# Tuning a nanobody against a Brachymonas ATPase

The target is a predicted ABC-type ATPase from Brachymonas.

Target sequence: MSAPPVAVFYAGANGAGKSTMREQQQDTYPGMLHLDPDAIAREIRPQDPRSVDVLAAKETIRRFRAALVQCKNFSLETTLSGVTILHRIRETREAGYWIELHYVGLPDPECNVERVRERAERGLHSIDPDVVRRRYKDSLENLPKALPLVDIAFLYDNWARPLHPYVVYAGGAFSTLDAPLPKWIQTSMEMDASRSASA

Starting nanobody, numbered sequentially along the chain: QLQLVETGGGLVKPGGSLRLSCVVSGFKVFYYPMAWVRQAPGKELEWVSDIFAVLGRIYYADSVKGRFTISTDNAKNTLYLQMSSLKPEDTAVYYCARVFGTRRDGYYYWGQGTQVTVSS

A model of the two together, with the target as the first chain:
């Protein structure tokens, strides 16, 4: 009797707090391979990592595929924007993994823009504010599509209370851990209900 | 690292009671499906009970309904099995398990087990 391999997706728009959440969750899954496209870009070109975003994305996919072949436990940091990430989650599910999703949000995309700007002032790499705003919207639109692909998901707001969990999604339904719910979480739950009704 | 450590087994007369404990590290029992399973000598694994605490879901095998109670103490990150009205057919090694998947026929990750012997 053996447990399945474990995949943990840390998700949210830029500046939401994904890396902080990963670090705070001292995961005891052995051999956990941590995949972060931004960290990979910094490995490739430390002085200008944004110039290698495509290369870093390709390298992230190569490492992801290797982890699946080897049945390694892994984590992946992602904005959850675009269609490619949903395909990666689906591939992970098809490979027999137990899949956890930890989604971190802020109330307003301008909160994300400000946090990204603060990191740039400290010498970290900047991101175009319009890209951050677009990823915020796209990420939240993808969240209801990702939920049925995972075994368990947690939704956190990282604004009023640091990395505070409000809801869990498991067994096809949300359970509220705390109230009142941030508006973006309420909206995400409503989008999921609409998706289920139209199926 | 995931660890599940069962304690509380022992020798008890028919009609007696025991409480089994499973101390868990590496994950919070509140958030994940947990089970008690048992194996009598020479027999296959038998599911006893499971709990998915965050969803408020608890199930029992027919053979133990009304006699066994599964519960968690989330502050101690511990799973319990309160056994009463014990019968000789309850004699087995009892394992605490984390259930993977959406059905009780999913994968298990379990500890070393604790022996329960019900004998006159």
């Amino acid at each position: 009797m053996s447990a399945p391999p474990v995949a943990v997706f840390y998700a949210g728009a830029n500046g939401a707090g994904k890396s902080t959440m990963r670090e705070q969750q001292q995961d005891t899954y052995p051999g956990m391979l941590h995949l972060d496209p931004d960290a990979i870009a910094r490995e490739i070109r430390p002085q200008d990592p944004r110039s290698v975003d495509v290369l870093a994305a390709k390298e992230t996919i190569r490492r992801f595929r290797a982890a699946l072949v080897q049945c390694k436990n892994f984590s992946l940091e992602t904005t959850l924007s675009g269609v490619t990430i949903l395909h990666r989650i689906r591939e992970t599910r098809e490979a027999g993994y137990w899949i956890e999703l930890h989604y971190v949000g802020l109330p307003d995309p301008e909160c994300n823009v400000e946090r990204v700007r603060e990191r740039a002032e400290r010498g970290l790499h900047s991101i175009d504010p319009d890209v951050v705003r677009r990823r915020y919207k796209d990420s939240l639109e993808n969240l209801p599509k990702a939920l049925p692909l995972v075994d368990i998901a947690f939704l956190y707001d990282n604004w009023a209370r640091p990395l505070h969990p409000y809801v869990v999604y498991a067994g096809g339904a949300f359970s509220t851990l705390d109230a009142p719910l941030p508006k973006w979480i309420q909206t995400s739950m409503e989008m999921d209900a609409s998706r289920s009704a139209s199926a | 690292q995931l660890q599940l450590v069962e304690t509380g087994g022992g020798l008890v007369k028919p009609g007696g009671s025991l409480r089994l404990s499973c101390v868990v590290s590496g994950f919070k029992v509140f958030y994940y499906p947990m089970a008690w399973v048992r194996q009598a000598p020479g027999k296959e694994l038998e599911w006893v009970s499971d709990i998915f605490a965050v969803l408020g879901r608890i199930y029992y095998a027919d053979s133990v309904k009304g006699r066994f109670t599964i519960s968690t103490d989330n502050a101690k990150n511990t799973l319990y099995l309160q056994m009463s009205s014990l019968k000789p057919e309850d004699t087995a090694v009892y394992y605490c398990a984390r259930v993977f998947g959406t059905r009780r026929d999913g994968y298990y990750y379990w500890g070393q087990g604790t022996q329960v012997t019900v004998s006159s």

All structures and binding effects here are computed rather than measured, so they may be mistaken.

## Candidate 1: F100L/Y108L

Two aromatic residues in the binder's CDR3 become leucine. F100 rests against target P4 and W98, while Y108 only grazes target M1, S2 and A3.

The pair is predicted to be severely damaging, and the starting design stays. The model cannot place this variant reliably. Losing a flat ring against proline and tryptophan is a plausible cause, but the two mutations cannot be judged separately.

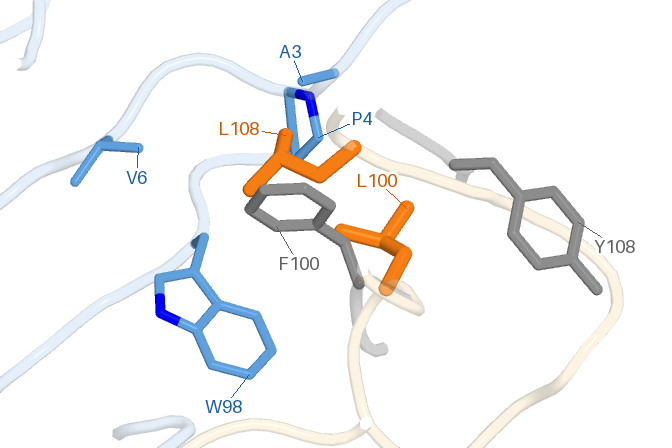
F100L/Y108L is laid onto the earlier pose, with old side chains in gray, new ones in orange and target A3, P4, V6 and W98 in blue. Throughout, dashed lines are the polar contacts of just the one model drawn; the text goes by what most predictions agree on, which may be fewer bonds.

## Candidate 2: Y108A

This time only binder Y108 changes, trading the ring that skims the target's N-terminus for a methyl group.

The result is a better predicted binder, and Y108A is carried forward. A108 sits against target A3, although binder P33 loses its contact with target W98. A small side chain probably fits beside A3 more easily than a bulky ring that was contributing little.

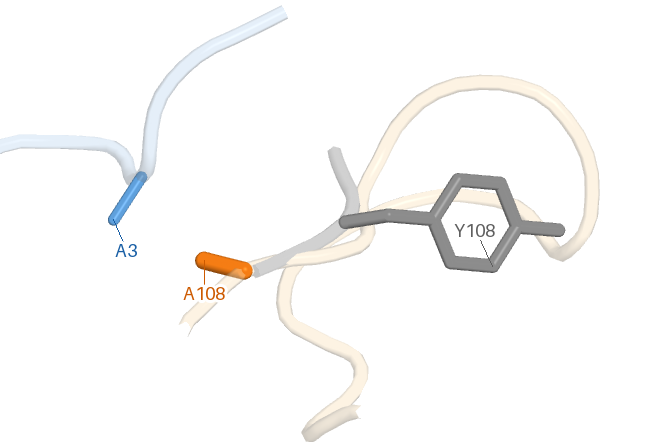
Y108A is shown beside target A3.

## Candidate 3: R98W

In the binder's CDR3, R98 forms a salt bridge with target E100 and both hydrogen bonds to and leans on target Y29. Tryptophan takes its place.

By the model, this candidate is far less likely to bind, and it is dropped. No dependable pose emerges. Tryptophan offers bulk and a hydrogen bond donor but no positive charge, so the target's E100 presumably lacks a suitable partner.

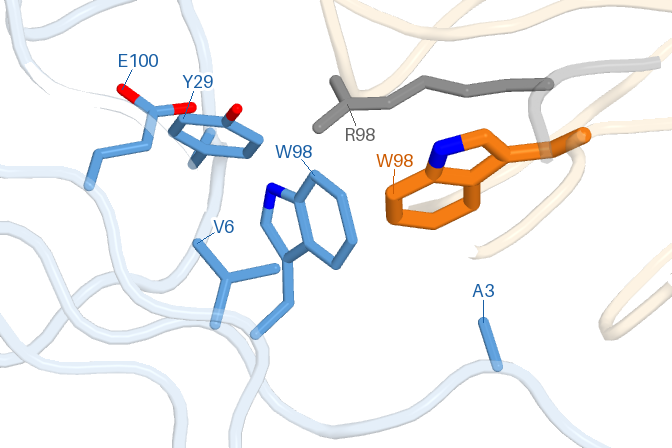
R98W appears among target A3, V6, Y29, W98 and E100.

## Candidate 4: Y31V

Valine replaces Y31 in the binder's CDR1, where the tyrosine lies against target F154 and L177.

The mutation is predicted to be tolerated, with no clear gain, so it is not kept. V31 touches the same partners, while binder F30 picks up target L177 and binder Y32 picks up target I152. This greasy patch seems to accept a smaller hydrophobic residue, perhaps because neighbors make up for the lost surface.

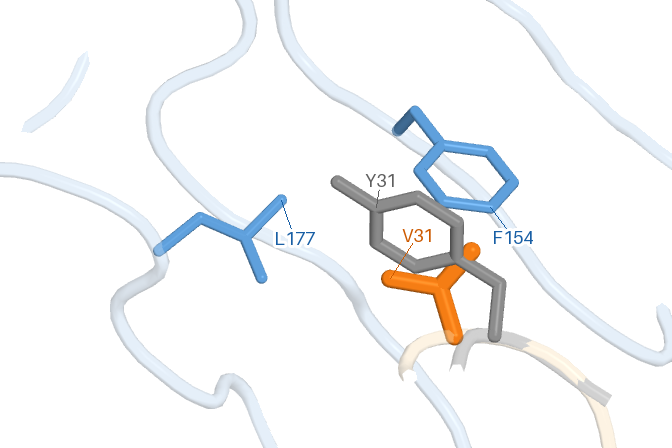
Y31V is drawn with target F154 and L177.

## Candidate 5: Y109H

In the best design so far, CDR3 residue Y109 lies against target Y29. Here it becomes histidine.

This is predicted to be very harmful, so tyrosine stays. The variant has no trustworthy placement on the target. Histidine is aromatic too, but smaller and more polar, and it may cover the target's tyrosine too poorly to hold this part of the interface together.

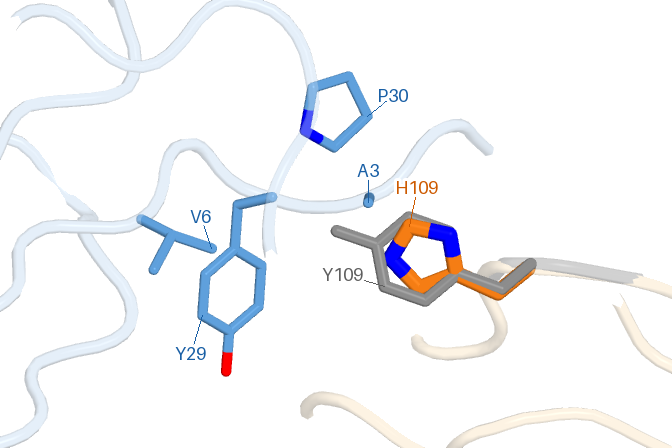
Y109H is overlaid on the earlier pose near target A3, V6, Y29 and P30.

## Candidate 6: F100I

Binder F100, which now contacts target A3, P4 and W98, changes to isoleucine.

The candidate is a much poorer predicted binder and is set aside. The model settles on no convincing complex. Hydrophobicity alone appears insufficient here: isoleucine branches close to the backbone and may lack the reach or shape to fill the ring's space.

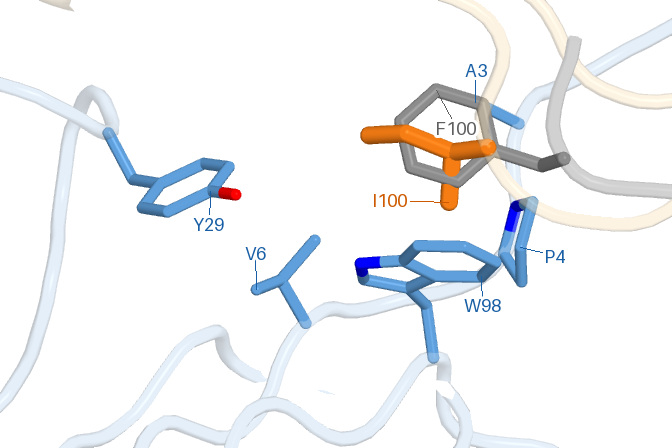
F100I is shown with target A3, P4, V6, Y29 and W98.

## Candidate 7: Y31M/F52I

Methionine replaces binder Y31, which touches target F154 and L177. In CDR2, isoleucine replaces F52, which rests on target I152 and A170.

Together they are predicted to be highly damaging, and neither is kept. The binding geometry becomes uncertain. Removing both rings may leave the target's hydrophobic strands poorly covered. The earlier tolerance of Y31V casts suspicion on F52I, but does not establish it as the cause.

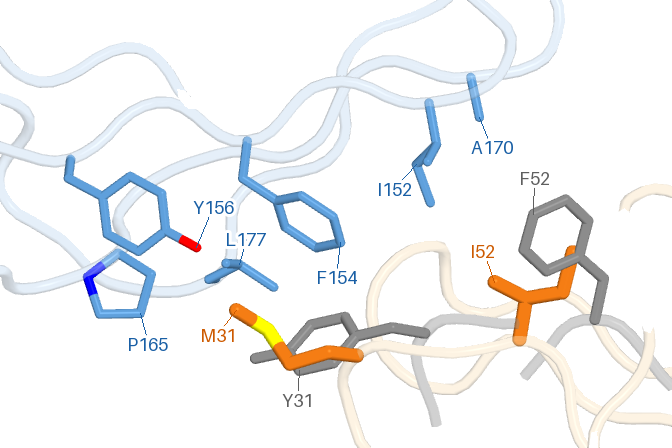
Y31M/F52I appears with target I152, F154, Y156, P165, A170 and L177.

## Candidate 8: R98G

Glycine removes the whole side chain of binder R98, the partner of target Y29 and E100.

Binding becomes far less likely by the model, and arginine is retained. There is no reliable pose to inspect. Glycine can supply neither the salt bridge nor the side-chain hydrogen bond, and may also loosen CDR3. Since both a large and a tiny replacement fare badly, arginine's chemistry probably matters more than its size.

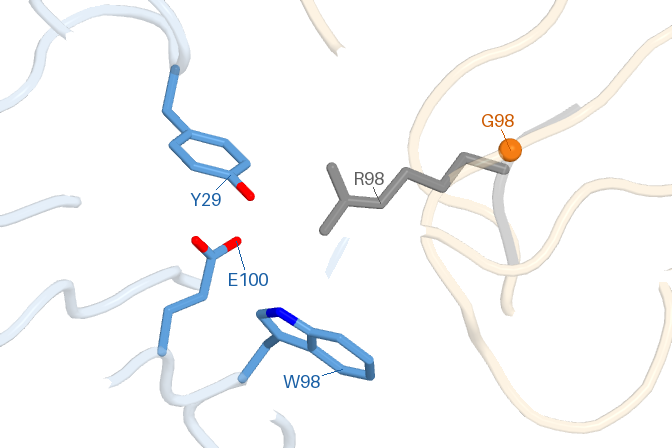
R98G is laid onto the earlier pose beside target Y29, W98 and E100.

## Candidate 9: Y31F/R57K

Binder Y31, against target F154 and L177, loses its hydroxyl. CDR2 residue R57, which just brushes target G171, becomes lysine.

The combination is predicted to be harmful, leaving the best design so far unchanged. F31 keeps the same partners, while K57 makes no lasting contact with the target. These small differences do not clearly explain the decline, and neither mutation can be blamed alone.

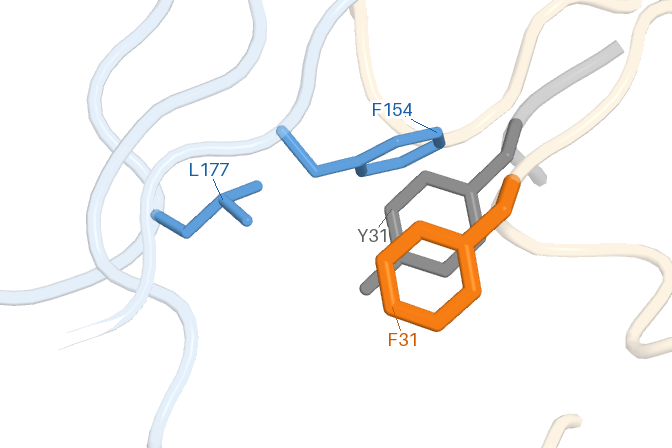
The Y31F mutation is shown against target F154 and L177.

## Candidate 10: Y107V

Y107 in the binder's CDR3 makes only glancing contact with target M1. It is changed to valine.

This gives a poorer predicted binder, which is not taken further. V107 grazes target A3, and binder Y109 gains a hydrogen bond to the backbone of target T28. However, binder Y32 loses its hydrogen bond and packing with target E100, and binder F52 leaves target A170. A peripheral mutation seems to shift the binder at the expense of more useful contacts.

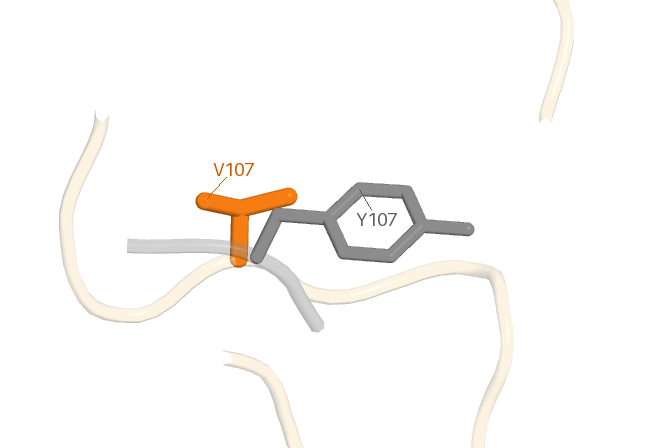
Y107V is shown with the old binder laid onto the new pose and no target residue close enough to draw.

## Candidate 11: F100M

Methionine stands in for binder F100, whose ring meets target A3, P4 and W98.

The swap is predicted to be harmless but brings no advantage, so phenylalanine remains. M100 holds on to target P4 and W98, though not A3. Its long, unbranched side chain can probably follow this surface in a way that isoleucine cannot.

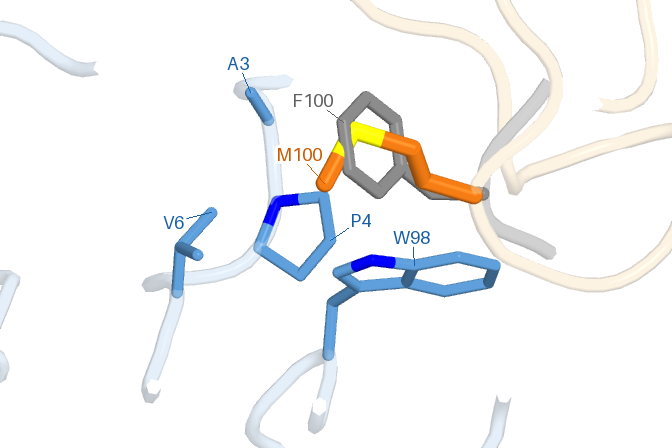
F100M is drawn among target A3, P4, V6 and W98.

## Candidate 12: Y31F/Y107S

Binder Y31, on target F154 and L177, again becomes phenylalanine. Alongside it, serine replaces binder Y107, which lightly touches target M1.

This pair is predicted to be advantageous, and both mutations join Y108A in the best design so far. F31 now reaches target V168 as well as F154 and L177, and S107 skims target S2 and P4. Binder R98 no longer packs against target Y29, nor binder A108 against target A3.

Fuller coverage of the hydrophobic patch may help, as may a small polar residue at the rim. Y31F also appeared in the poorer candidate 9, so its value may depend on context, and the credit belongs to the pair.

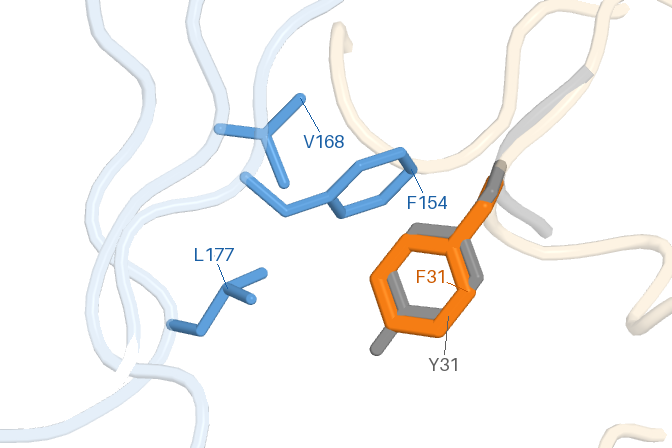
The Y31F mutation appears with target F154, V168 and L177.

## Candidate 13: F31I

The binder's new F31, spanning target F154, V168 and L177, is exchanged for isoleucine.

By the model, this candidate is about equally likely to bind, and F31 stays. I31 keeps target F154 and L177 but loses V168, while binder Y32 gains target I152. As with valine, a neighbor seems to compensate, suggesting that a ring is optional here.

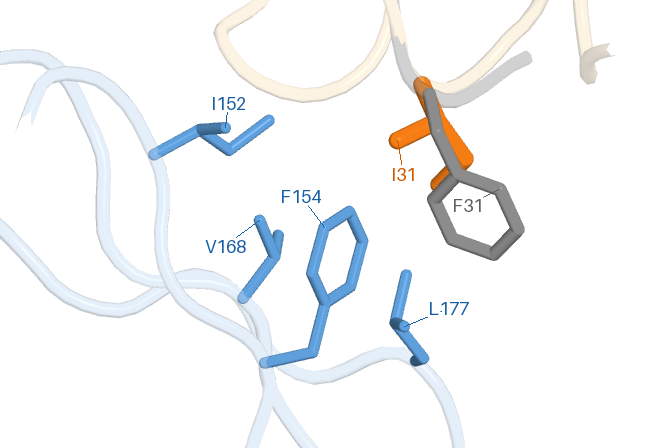
F31I is shown near target I152, F154, V168 and L177.

## Candidate 14: F100V

Valine is tried at binder F100, which at this stage nestles among target A3, P4, V6 and W98.

The mutation is predicted to be strongly damaging and is discarded. V100 retains only target P4 and W98. Elsewhere, binder Q1 gains a backbone-to-backbone hydrogen bond with target D27 and contact with target P30, and binder S107 settles against target P4. These additions apparently cannot offset a short, β-branched residue at position 100, echoing the isoleucine result.

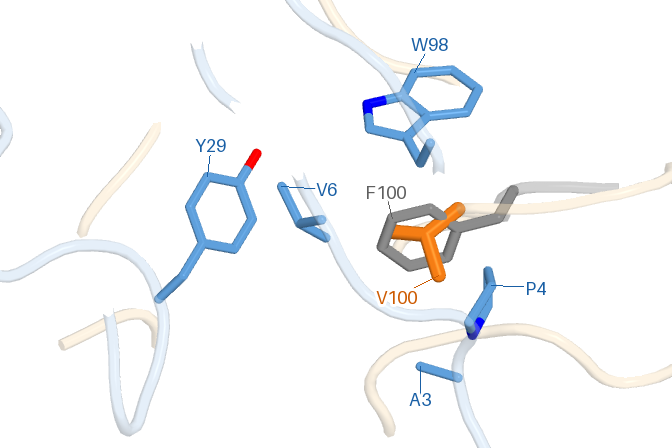
F100V appears with target A3, P4, V6, Y29 and W98.

## Candidate 15: G26L

G26 in the binder's CDR1 hydrogen bonds to target T28 through its backbone. Leucine gives the position a side chain.

The change is predicted to be helpful and becomes part of the best design so far. L26 packs against target T28 in place of the hydrogen bond. Threonine has a methyl group as well as a hydroxyl, so the added nonpolar contact may outweigh the lost bond. Replacing glycine could also steady the loop.

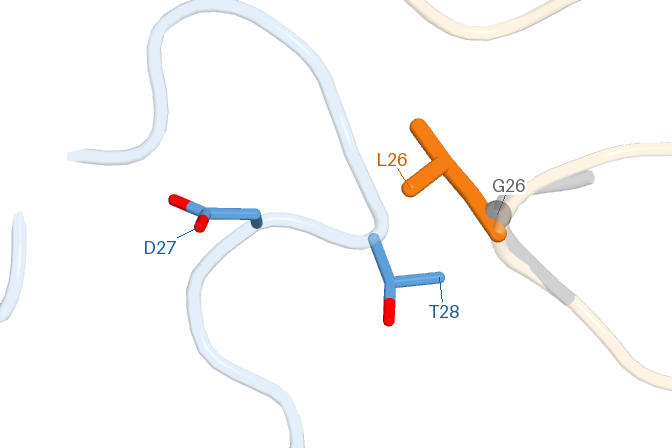
G26L is drawn beside target D27 and T28.

## Candidate 16: F31A/A108E

Binder F31, which covers target F154, V168 and L177, shrinks to alanine. Binder A108, in faint contact with target M1, S2 and A3, becomes glutamate.

A far poorer predicted binder results, and both mutations are rejected. The model finds no credible arrangement. Alanine may be too small for the hydrophobic patch, and glutamate may bring unwelcome bulk and charge near the target's N-terminus. Either or both could be responsible.

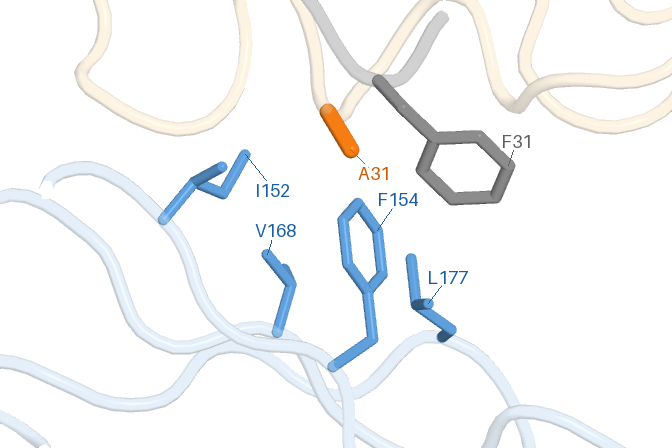
The F31A mutation is shown with target I152, F154, V168 and L177.

## Candidate 17: R98Y

Tyrosine replaces binder R98, which still hydrogen bonds to target Y29 and pairs with target E100.

This is predicted to be very harmful, so R98 stays. Again the complex cannot be modelled with confidence. A hydroxyl can hydrogen bond but cannot form a salt bridge, and lost positive charge is the simplest explanation shared by tyrosine, tryptophan and glycine.

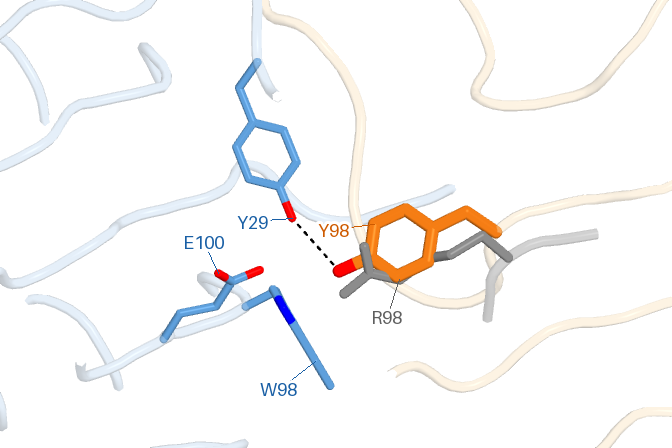
R98Y appears beside target Y29, W98 and E100.

## What this target wants from a binder

The best design overall is candidate 15, carrying G26L/Y31F/Y107S/Y108A. It is a far better predicted binder than the starting nanobody, and its interface is modelled with confidence.

Final sequence: QLQLVETGGGLVKPGGSLRLSCVVSLFKVFFYPMAWVRQAPGKELEWVSDIFAVLGRIYYADSVKGRFTISTDNAKNTLYLQMSSLKPEDTAVYYCARVFGTRRDGSAYWGQGTQVTVSS

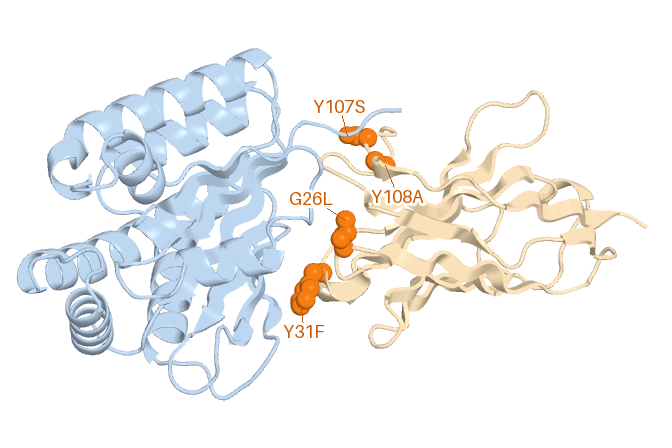
The final complex shows the target in pale blue and the binder in pale orange, with the side chains of G26L/Y31F/Y107S/Y108A as orange spheres.

The predictions favor a polar anchor flanked by hydrophobic contacts. The anchor is binder R98, which engages target E100 and Y29, supported by a hydrogen bond from binder Y32 to target E100. Nearby, binder F100 fits among target A3, P4, V6, Y29 and W98, with methionine a tolerated alternative. Binder Y109 covers target A3 and Y29 and is strongly preferred over histidine.

On the target's F154, V168 and L177 patch, the model favors a medium or large hydrophobic residue at binder position 31. Binder F52 and L55 on target A170, and binder V54 on target V168, extend that surface, although none was tested alone.

At the edges, the predictions favor binder leucine 26 against target T28 and alanine over tyrosine at binder position 108. Serine at binder position 107 is supported only together with Y31F.

In the binder, the predictions argue against uncharged replacements for R98, β-branched residues at 100 and valine at 107. They also disfavor the pairs F100L/Y108L, Y31M/F52I, Y31F/R57K and F31A/A108E, without showing which member is at fault.